Interviewer: The target is the DUF448 domain-containing protein from Helicobacter saguini.

Target sequence: MRTCIACRKKELQKSLIRLKIEKKIRLYNGFGRSFYLCKECLNSDNSLKSLKKIAKSNDVSEQLKEIREICQQL

Starting minibinder: SLRMIADRADRVLDMADDENTRMKAIGHLRELIRMAEASSSKSARRLARAGRGLLSVIEAGDERRFLRAFLRFDMHAIPVLMEDYINENNQ

A model of the two together, with the target as the first chain:
Amino acid sequence: MRTCIACRKKELQKSLIRLKIEKKIRLYNGFGRSFYLCKECLNSDNSLKSLKKIAKSNDVSEQLKEIREICQQL
Amino acid sequence: SLRMIADRADRVLDMADDENTRMKAIGHLRELIRMAEASSSKSARRLARAGRGLLSVIEAGDERRFLRAFLRFDMHAIPVLMEDYINENNQ
Repeated sequence: MRTCIACRKKELQKSLIRLKIEKKIRLYNGFGRSFYLCKECLNSDNSLKSLKKIAKSNDVSEQLKEIREICQQL
Repeated sequence: SLRMIADRADRVLDMADDENTRMKAIGHLRELIRMAEASSSKSARRLARAGRGLLSVIEAGDERRFLRAFLRFDMHAIPVLMEDYINENNQ
């Protein structure tokens, strides 16, 4: 059980997307700080407020769109 | 320092979540608590308090209280992570 950074709901770790920020938001690579996002928050604008606070990038919405595309291919 | 606290919290959470590595998390958790208590960050000190609760439960082998202590620690790690990223962005 881990906590979604956006909605703060607790879900099974395997039901969450594990991410990190390295220049931009990306899938976790096994090293360093990580955070979790539930599928609902990934696929909606619910996460934008929380992620805009921690991202140094210009457009969090575009970065999340890229993550959604990667997750669809899995 | 917030970077180190956030990194160690993430490792403690991974190790403690697995029953096979839970006892190995004790050393990492004690070091986290020391760093977090020395921090000027209010979020880090709150994480340390939750960390002491988790440490007590793990050391006692209290299976009944483990999940609640684990989830409280996990919840308090988020503000530290967010503060660390925000600080990095302001540099």

Designer: All structures and effects on binding here are computed, reflecting a prediction model's judgment of the interface rather than any measurement.

Interviewer: What does M75G do to the starting binder?

Designer: It is predicted to be beneficial. M75, in the binder's helix 4, has no lasting contact with the target, whereas G75 hydrogen-bonds through its backbone to target R8. Removing the side chain may let the arginine reach the main chain. The substitution is kept.

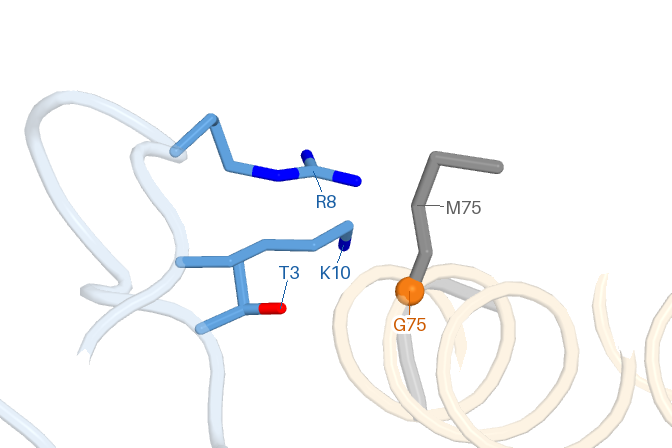
M75G near target T3, R8 and K10, with the old side chain in gray, the new one in orange and target residues in blue. These views use one predicted model apiece and draw its polar contacts as dashes; only those that persist from model to model count as bonds in the text.

Interviewer: And adding F70L?

Designer: The predicted effect is positive, so it stays too. In helix 4, F70 rests against target R2, while L70 makes no consistent contact, and binder D74 loses its salt bridge to R2. However, binder R11 gains hydrogen bonds to target Y28 and the G32 backbone, despite approaching the like-charged R18. The smaller residue may allow a better overall seating.

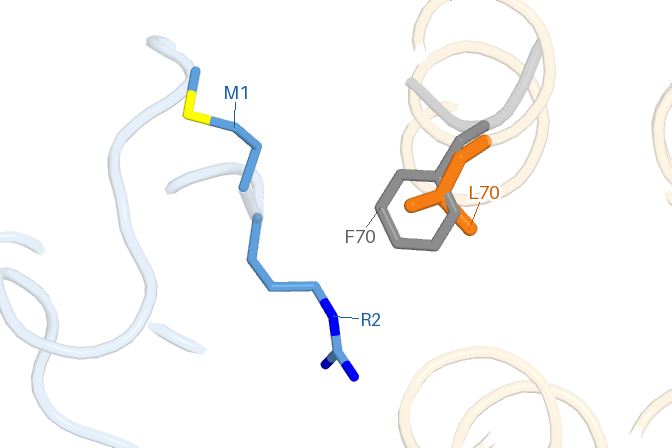
F70L with target M1 and R2.

Interviewer: What about D7Y, in helix 1?

Designer: This mutant is less likely to bind, by the model, than the best design so far. Both side chains lie against target G32, so the ring adds no partner, and binder D17 loses a salt bridge to target R2. Giving up an acid near an arginine-rich surface may also cost something. D7 stays.

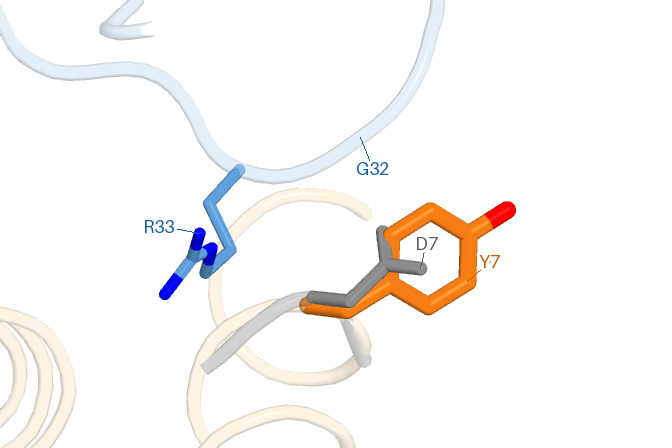
D7Y beside target G32 and R33.

Interviewer: How does R3I fare?

Designer: It is predicted to be deleterious and is dropped. Binder R3, early in helix 1, leans on target R33 despite their shared positive charge. Isoleucine keeps the contact and removes the repulsion, but the bridge from binder D17 to target R2 disappears. A branched hydrophobic group may suit this polar spot poorly.

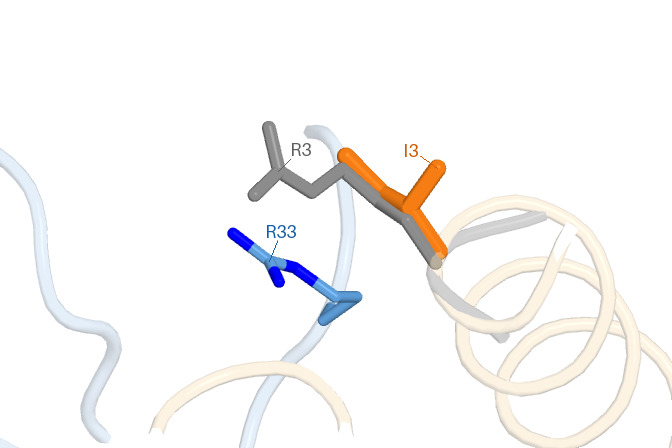
R3I next to target R33.

Interviewer: What happens with D74N?

Designer: The predicted effect is strongly negative. D74, in helix 4, sits against target R2 and hydrogen-bonds to both the side chain and backbone of target T3. With asparagine, the model cannot place the binder reliably, so there are no new contacts to read. The shapes are similar, which suggests that the carboxylate's charge and hydrogen-bond acceptors matter. D74 remains.

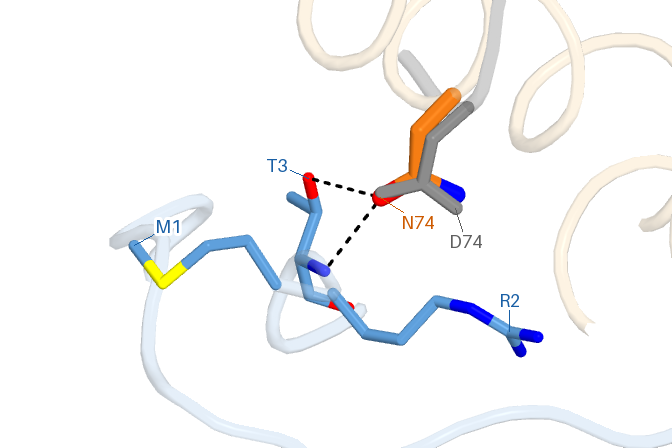
D74N with target M1, R2 and T3.

Interviewer: And D84S, further along that helix?

Designer: It is predicted to stabilize the complex greatly. D84's salt bridge with target R33 becomes a hydrogen bond from serine, and binder L81 gains contact with target S34. Binder E88 also pairs with R33, so a second acid may be unnecessary, and a smaller residue may let the helix settle closer. The best design so far now carries M75G+F70L+D84S.

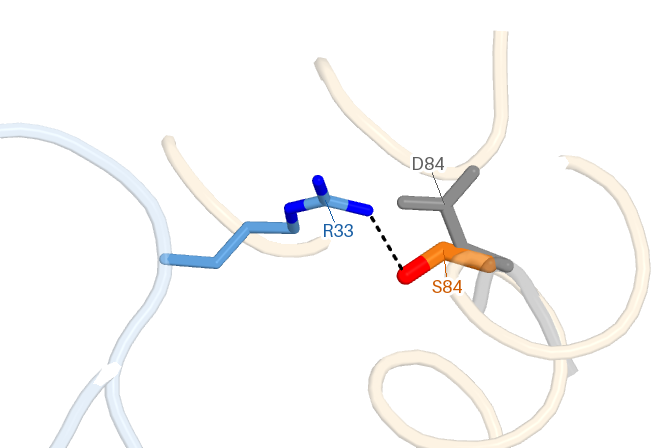
D84S beside target R33.

Interviewer: Does I78L change anything?

Designer: It is predicted to be neutral. I78, in helix 4, nestles against target T3 and R8, and leucine keeps both while also reaching target I5. Either hydrophobic shape seems to fill the space adequately, so isoleucine stays.

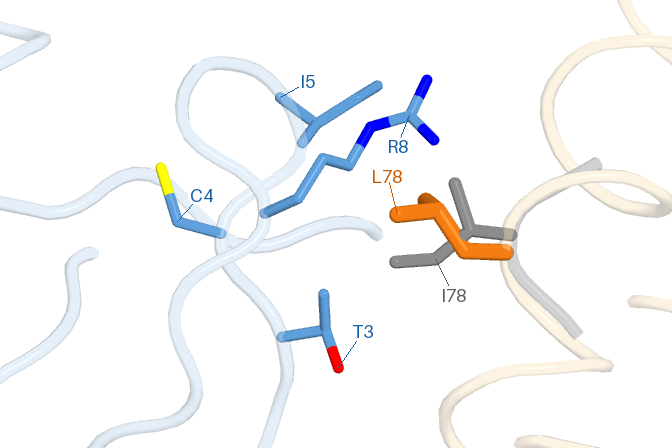
I78L among target T3, C4, I5 and R8.

Interviewer: What does the model make of R11T?

Designer: The mutant is less likely to bind and is set aside. From helix 1, threonine cannot reproduce R11's hydrogen bonds to target Y28 and the G32 backbone, and binder L13 loses its packing against target R2. The arginine's reach appears to be worth more than any repulsion from target R18.

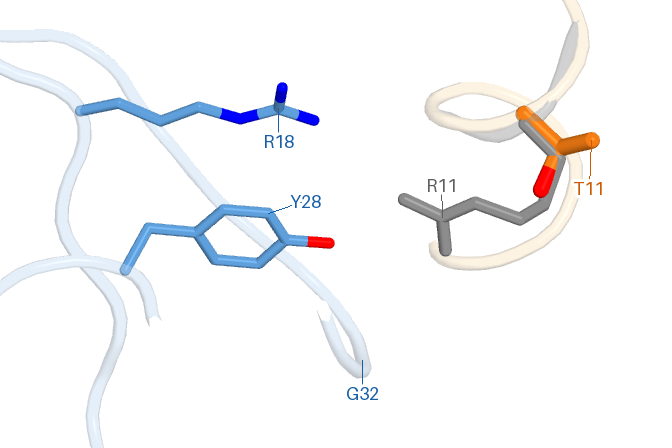
R11T with target R18, Y28 and G32.

Interviewer: What about Q91Y, at the binder's C-terminus?

Designer: Its predicted effect is negative, so Q91 stays. The glutamine only grazes target K56, and tyrosine finds no stable partner. The backbones of binder Y85 and I86 gain hydrogen bonds to K56, while binder N89 loses its bond to the target I54 backbone. That trade does not clearly explain the decline.

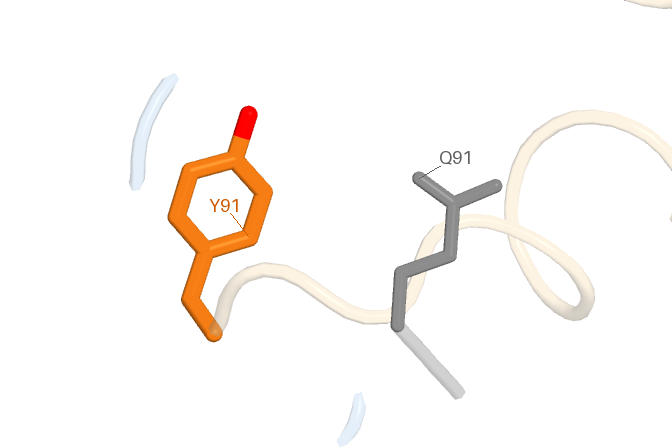
Q91Y with the old binder superimposed on the new pose and no target residue near enough to show.

Interviewer: How does Y85L come out?

Designer: It is predicted to be highly deleterious. Y85, in helix 4, fits against target I21, R33 and I54 and hydrogen-bonds to the I21 backbone. Leucine touches the same residues but cannot make that bond. Contacts shift elsewhere too, with binder D10 gaining a bridge to target R2 and binder D17 losing one. The ring and hydroxyl probably fix the helix in place, and tyrosine is retained.

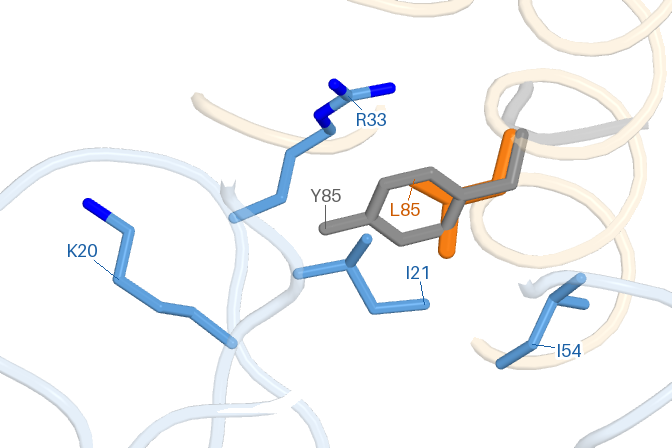
Y85L among target K20, I21, R33 and I54.

Interviewer: And L71I?

Designer: The model sees essentially no change. In helix 4, either residue lies against target M1 and K10, presumably using their greasy stretches, and the position of the branch seems unimportant. L71 stays.

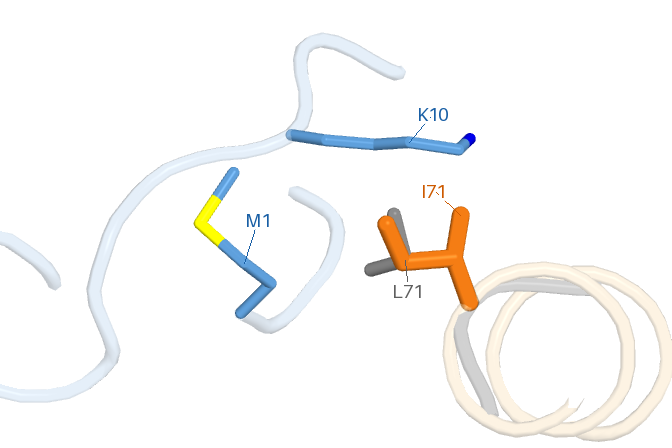
L71I beside target M1 and K10.

Interviewer: What does Y85K do?

Designer: It is predicted to destabilize the complex severely, leaving no trustworthy binding arrangement. Lysine would put a flexible, positive side chain beside target R33 and the hydrophobic I21 and I54. Together with the leucine result, this suggests that the site needs tyrosine's combination of flat bulk and a well-placed hydrogen bond. Y85 is kept.

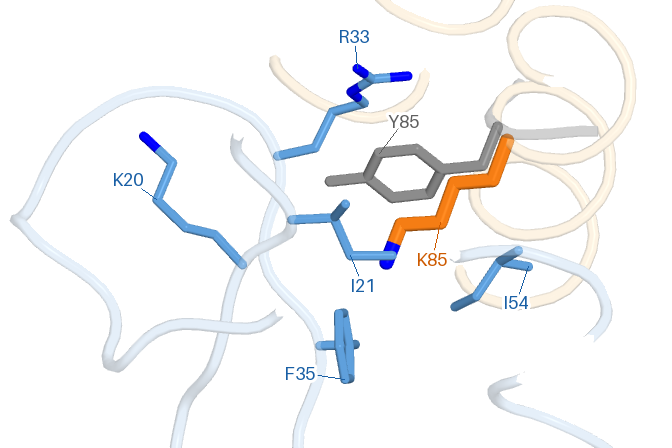
Y85K superimposed on the earlier design's pose, with target K20, I21, R33, F35 and I54.

Interviewer: How about R3S?

Designer: The predicted effect is neutral, and R3 stays. Serine removes the like-charge pairing but only brushes target R33, and binder I86 loses contact with target K53. Arginine is evidently dispensable here, with a small polar residue tolerated better than isoleucine.

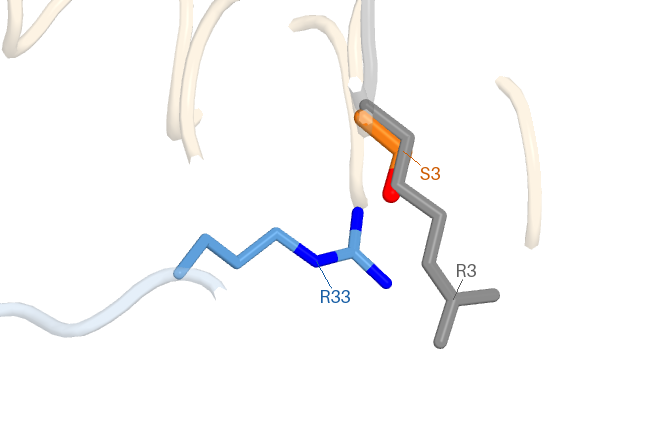
R3S next to target R33.

Interviewer: What is the outcome for L81Y?

Designer: By the model, it is much less likely to bind. L81, in helix 4, tucks against target R33, S34 and F35, whereas tyrosine keeps only a glancing contact with S34. Binder R11 also loses its bonds to target Y28 and G32. The ring is probably too large for the space and displaces the binder, so leucine remains.

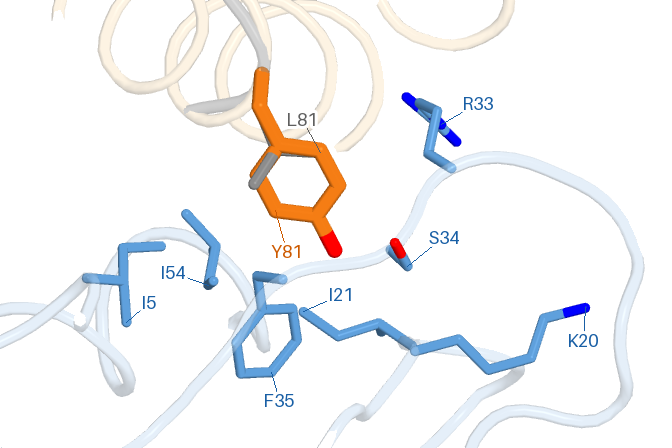
L81Y among target I5, K20, I21, R33, S34, F35 and I54.

Interviewer: And R3W?

Designer: This one is predicted to be deleterious and is not kept. Tryptophan still leans on target R33, without the charge conflict. Further away, binder N89 lets go of target I54 and K56, while the backbones of binder I86 and E88 bond to K56. The link to those shifts is unclear, but both hydrophobic replacements at position 3 fare worse than arginine, while serine does not.

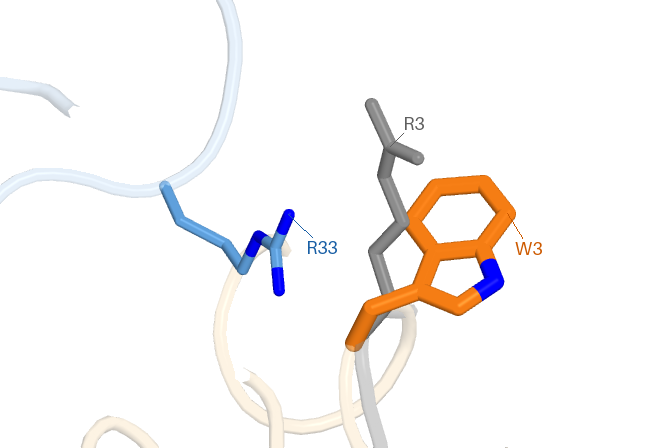
R3W against target R33.

Interviewer: What about I78Q?

Designer: A large negative effect is predicted, so I78 stays. Glutamine keeps contact with target T3 but not R8. Despite some new contacts further along helix 4, binder D74 and Y85 lose their bonds to the backbones of target T3 and I21, respectively. Since leucine is tolerated, hydrophobic packing here probably holds those polar anchors in register.

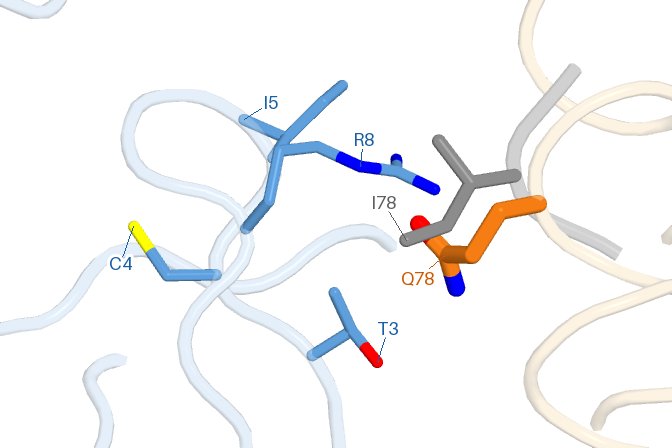
I78Q among target T3, C4, I5 and R8.

Interviewer: How does D10E fare?

Designer: It is predicted to destabilize the complex substantially. D10, in helix 1, forms a salt bridge with target R18 and sits against target S34, bonding to its side chain and backbone. Glutamate keeps the bridge and the side-chain bond but loses the backbone bond and the packing. Binder D7 gains a bond to the target R33 backbone, but binder R11 loses its hydrogen bonds. The extra methylene seems too much for this close fit, and D10 remains.

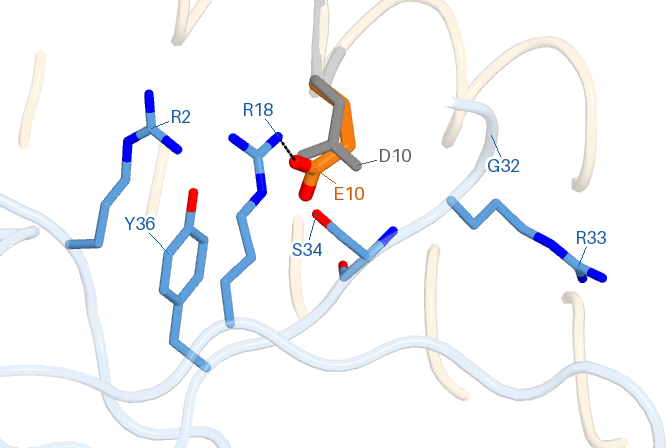
D10E with target R2, R18, G32, R33, S34 and Y36.

Interviewer: And D17E, in the same helix?

Designer: That substitution is predicted to be neutral. Either acid bridges to target R2. Glutamate adds a bond to the target M1 backbone, while binder L13 loses its backbone bond to R2, and these may cancel. Length seems less critical than at position 10. D17 stays.

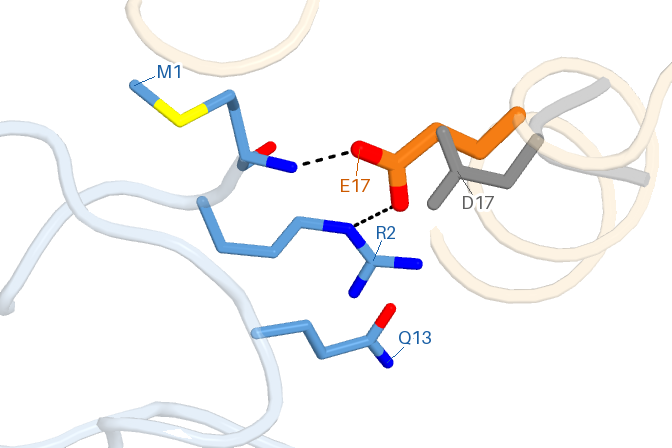
D17E near target M1, R2 and Q13.

Interviewer: What does L71P do?

Designer: Predicted binding is about unchanged. Proline keeps leucine's contact with target K10 but loses M1, which suggests that the M1 contact contributes little. Proline can strain a helix, though no penalty is evident here. L71 is retained.

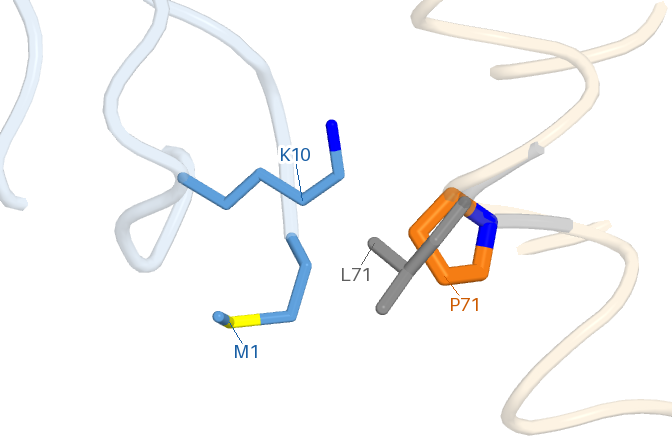
L71P beside target M1 and K10.

Interviewer: Which design is best overall?

Designer: The one carrying M75G+F70L+D84S. It is predicted to be far more likely to bind than the starting design, and the model is confident in its interface.

Its sequence is: SLRMIADRADRVLDMADDENTRMKAIGHLRELIRMAEASSSKSARRLARAGRGLLSVIEAGDERRFLRALLRFDGHAIPVLMESYINENNQ

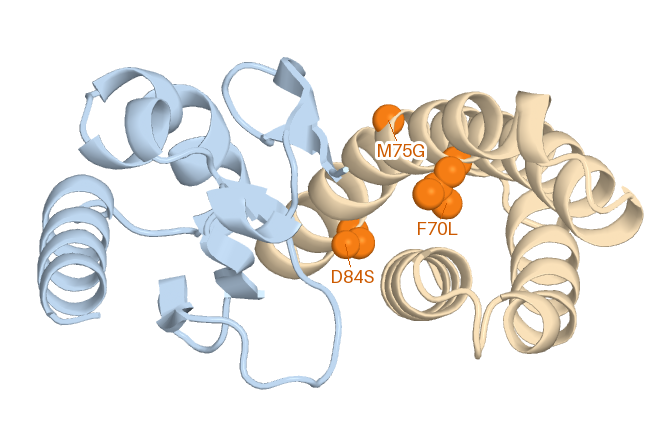
The whole final complex, with the target in pale blue, the binder in pale orange and the side chains that differ from the start as orange spheres.

Interviewer: So what does this target want from a binder?

Designer: The predictions favor two helices that meet its basic surface with precisely placed polar groups and snug hydrophobic ones. Helix 1 wants a short acid at 10 for target R18 and S34, and arginine at 11 for target Y28 and G32. Aspartate is preferred to tyrosine at 7, and either acid at 17 serves target R2. Binder D14 also bridges target R2 and R18, though no mutant tests it.

Helix 4 wants aspartate at 74 for target T3, isoleucine or leucine at 78, leucine at 81 against target R33 to F35, and tyrosine at 85 to reach the target I21 backbone. Smaller residues are favored around these anchors: leucine at 70, glycine at 75 and, most strongly, serine at 84. Position 71 is permissive.

The predictions argue against neutralizing D74, lengthening D10, shortening R11, making 78 polar, putting a bulky ring at 81 or replacing Y85 with leucine or lysine. They also disfavor large hydrophobic residues at 3 and tyrosine at 91.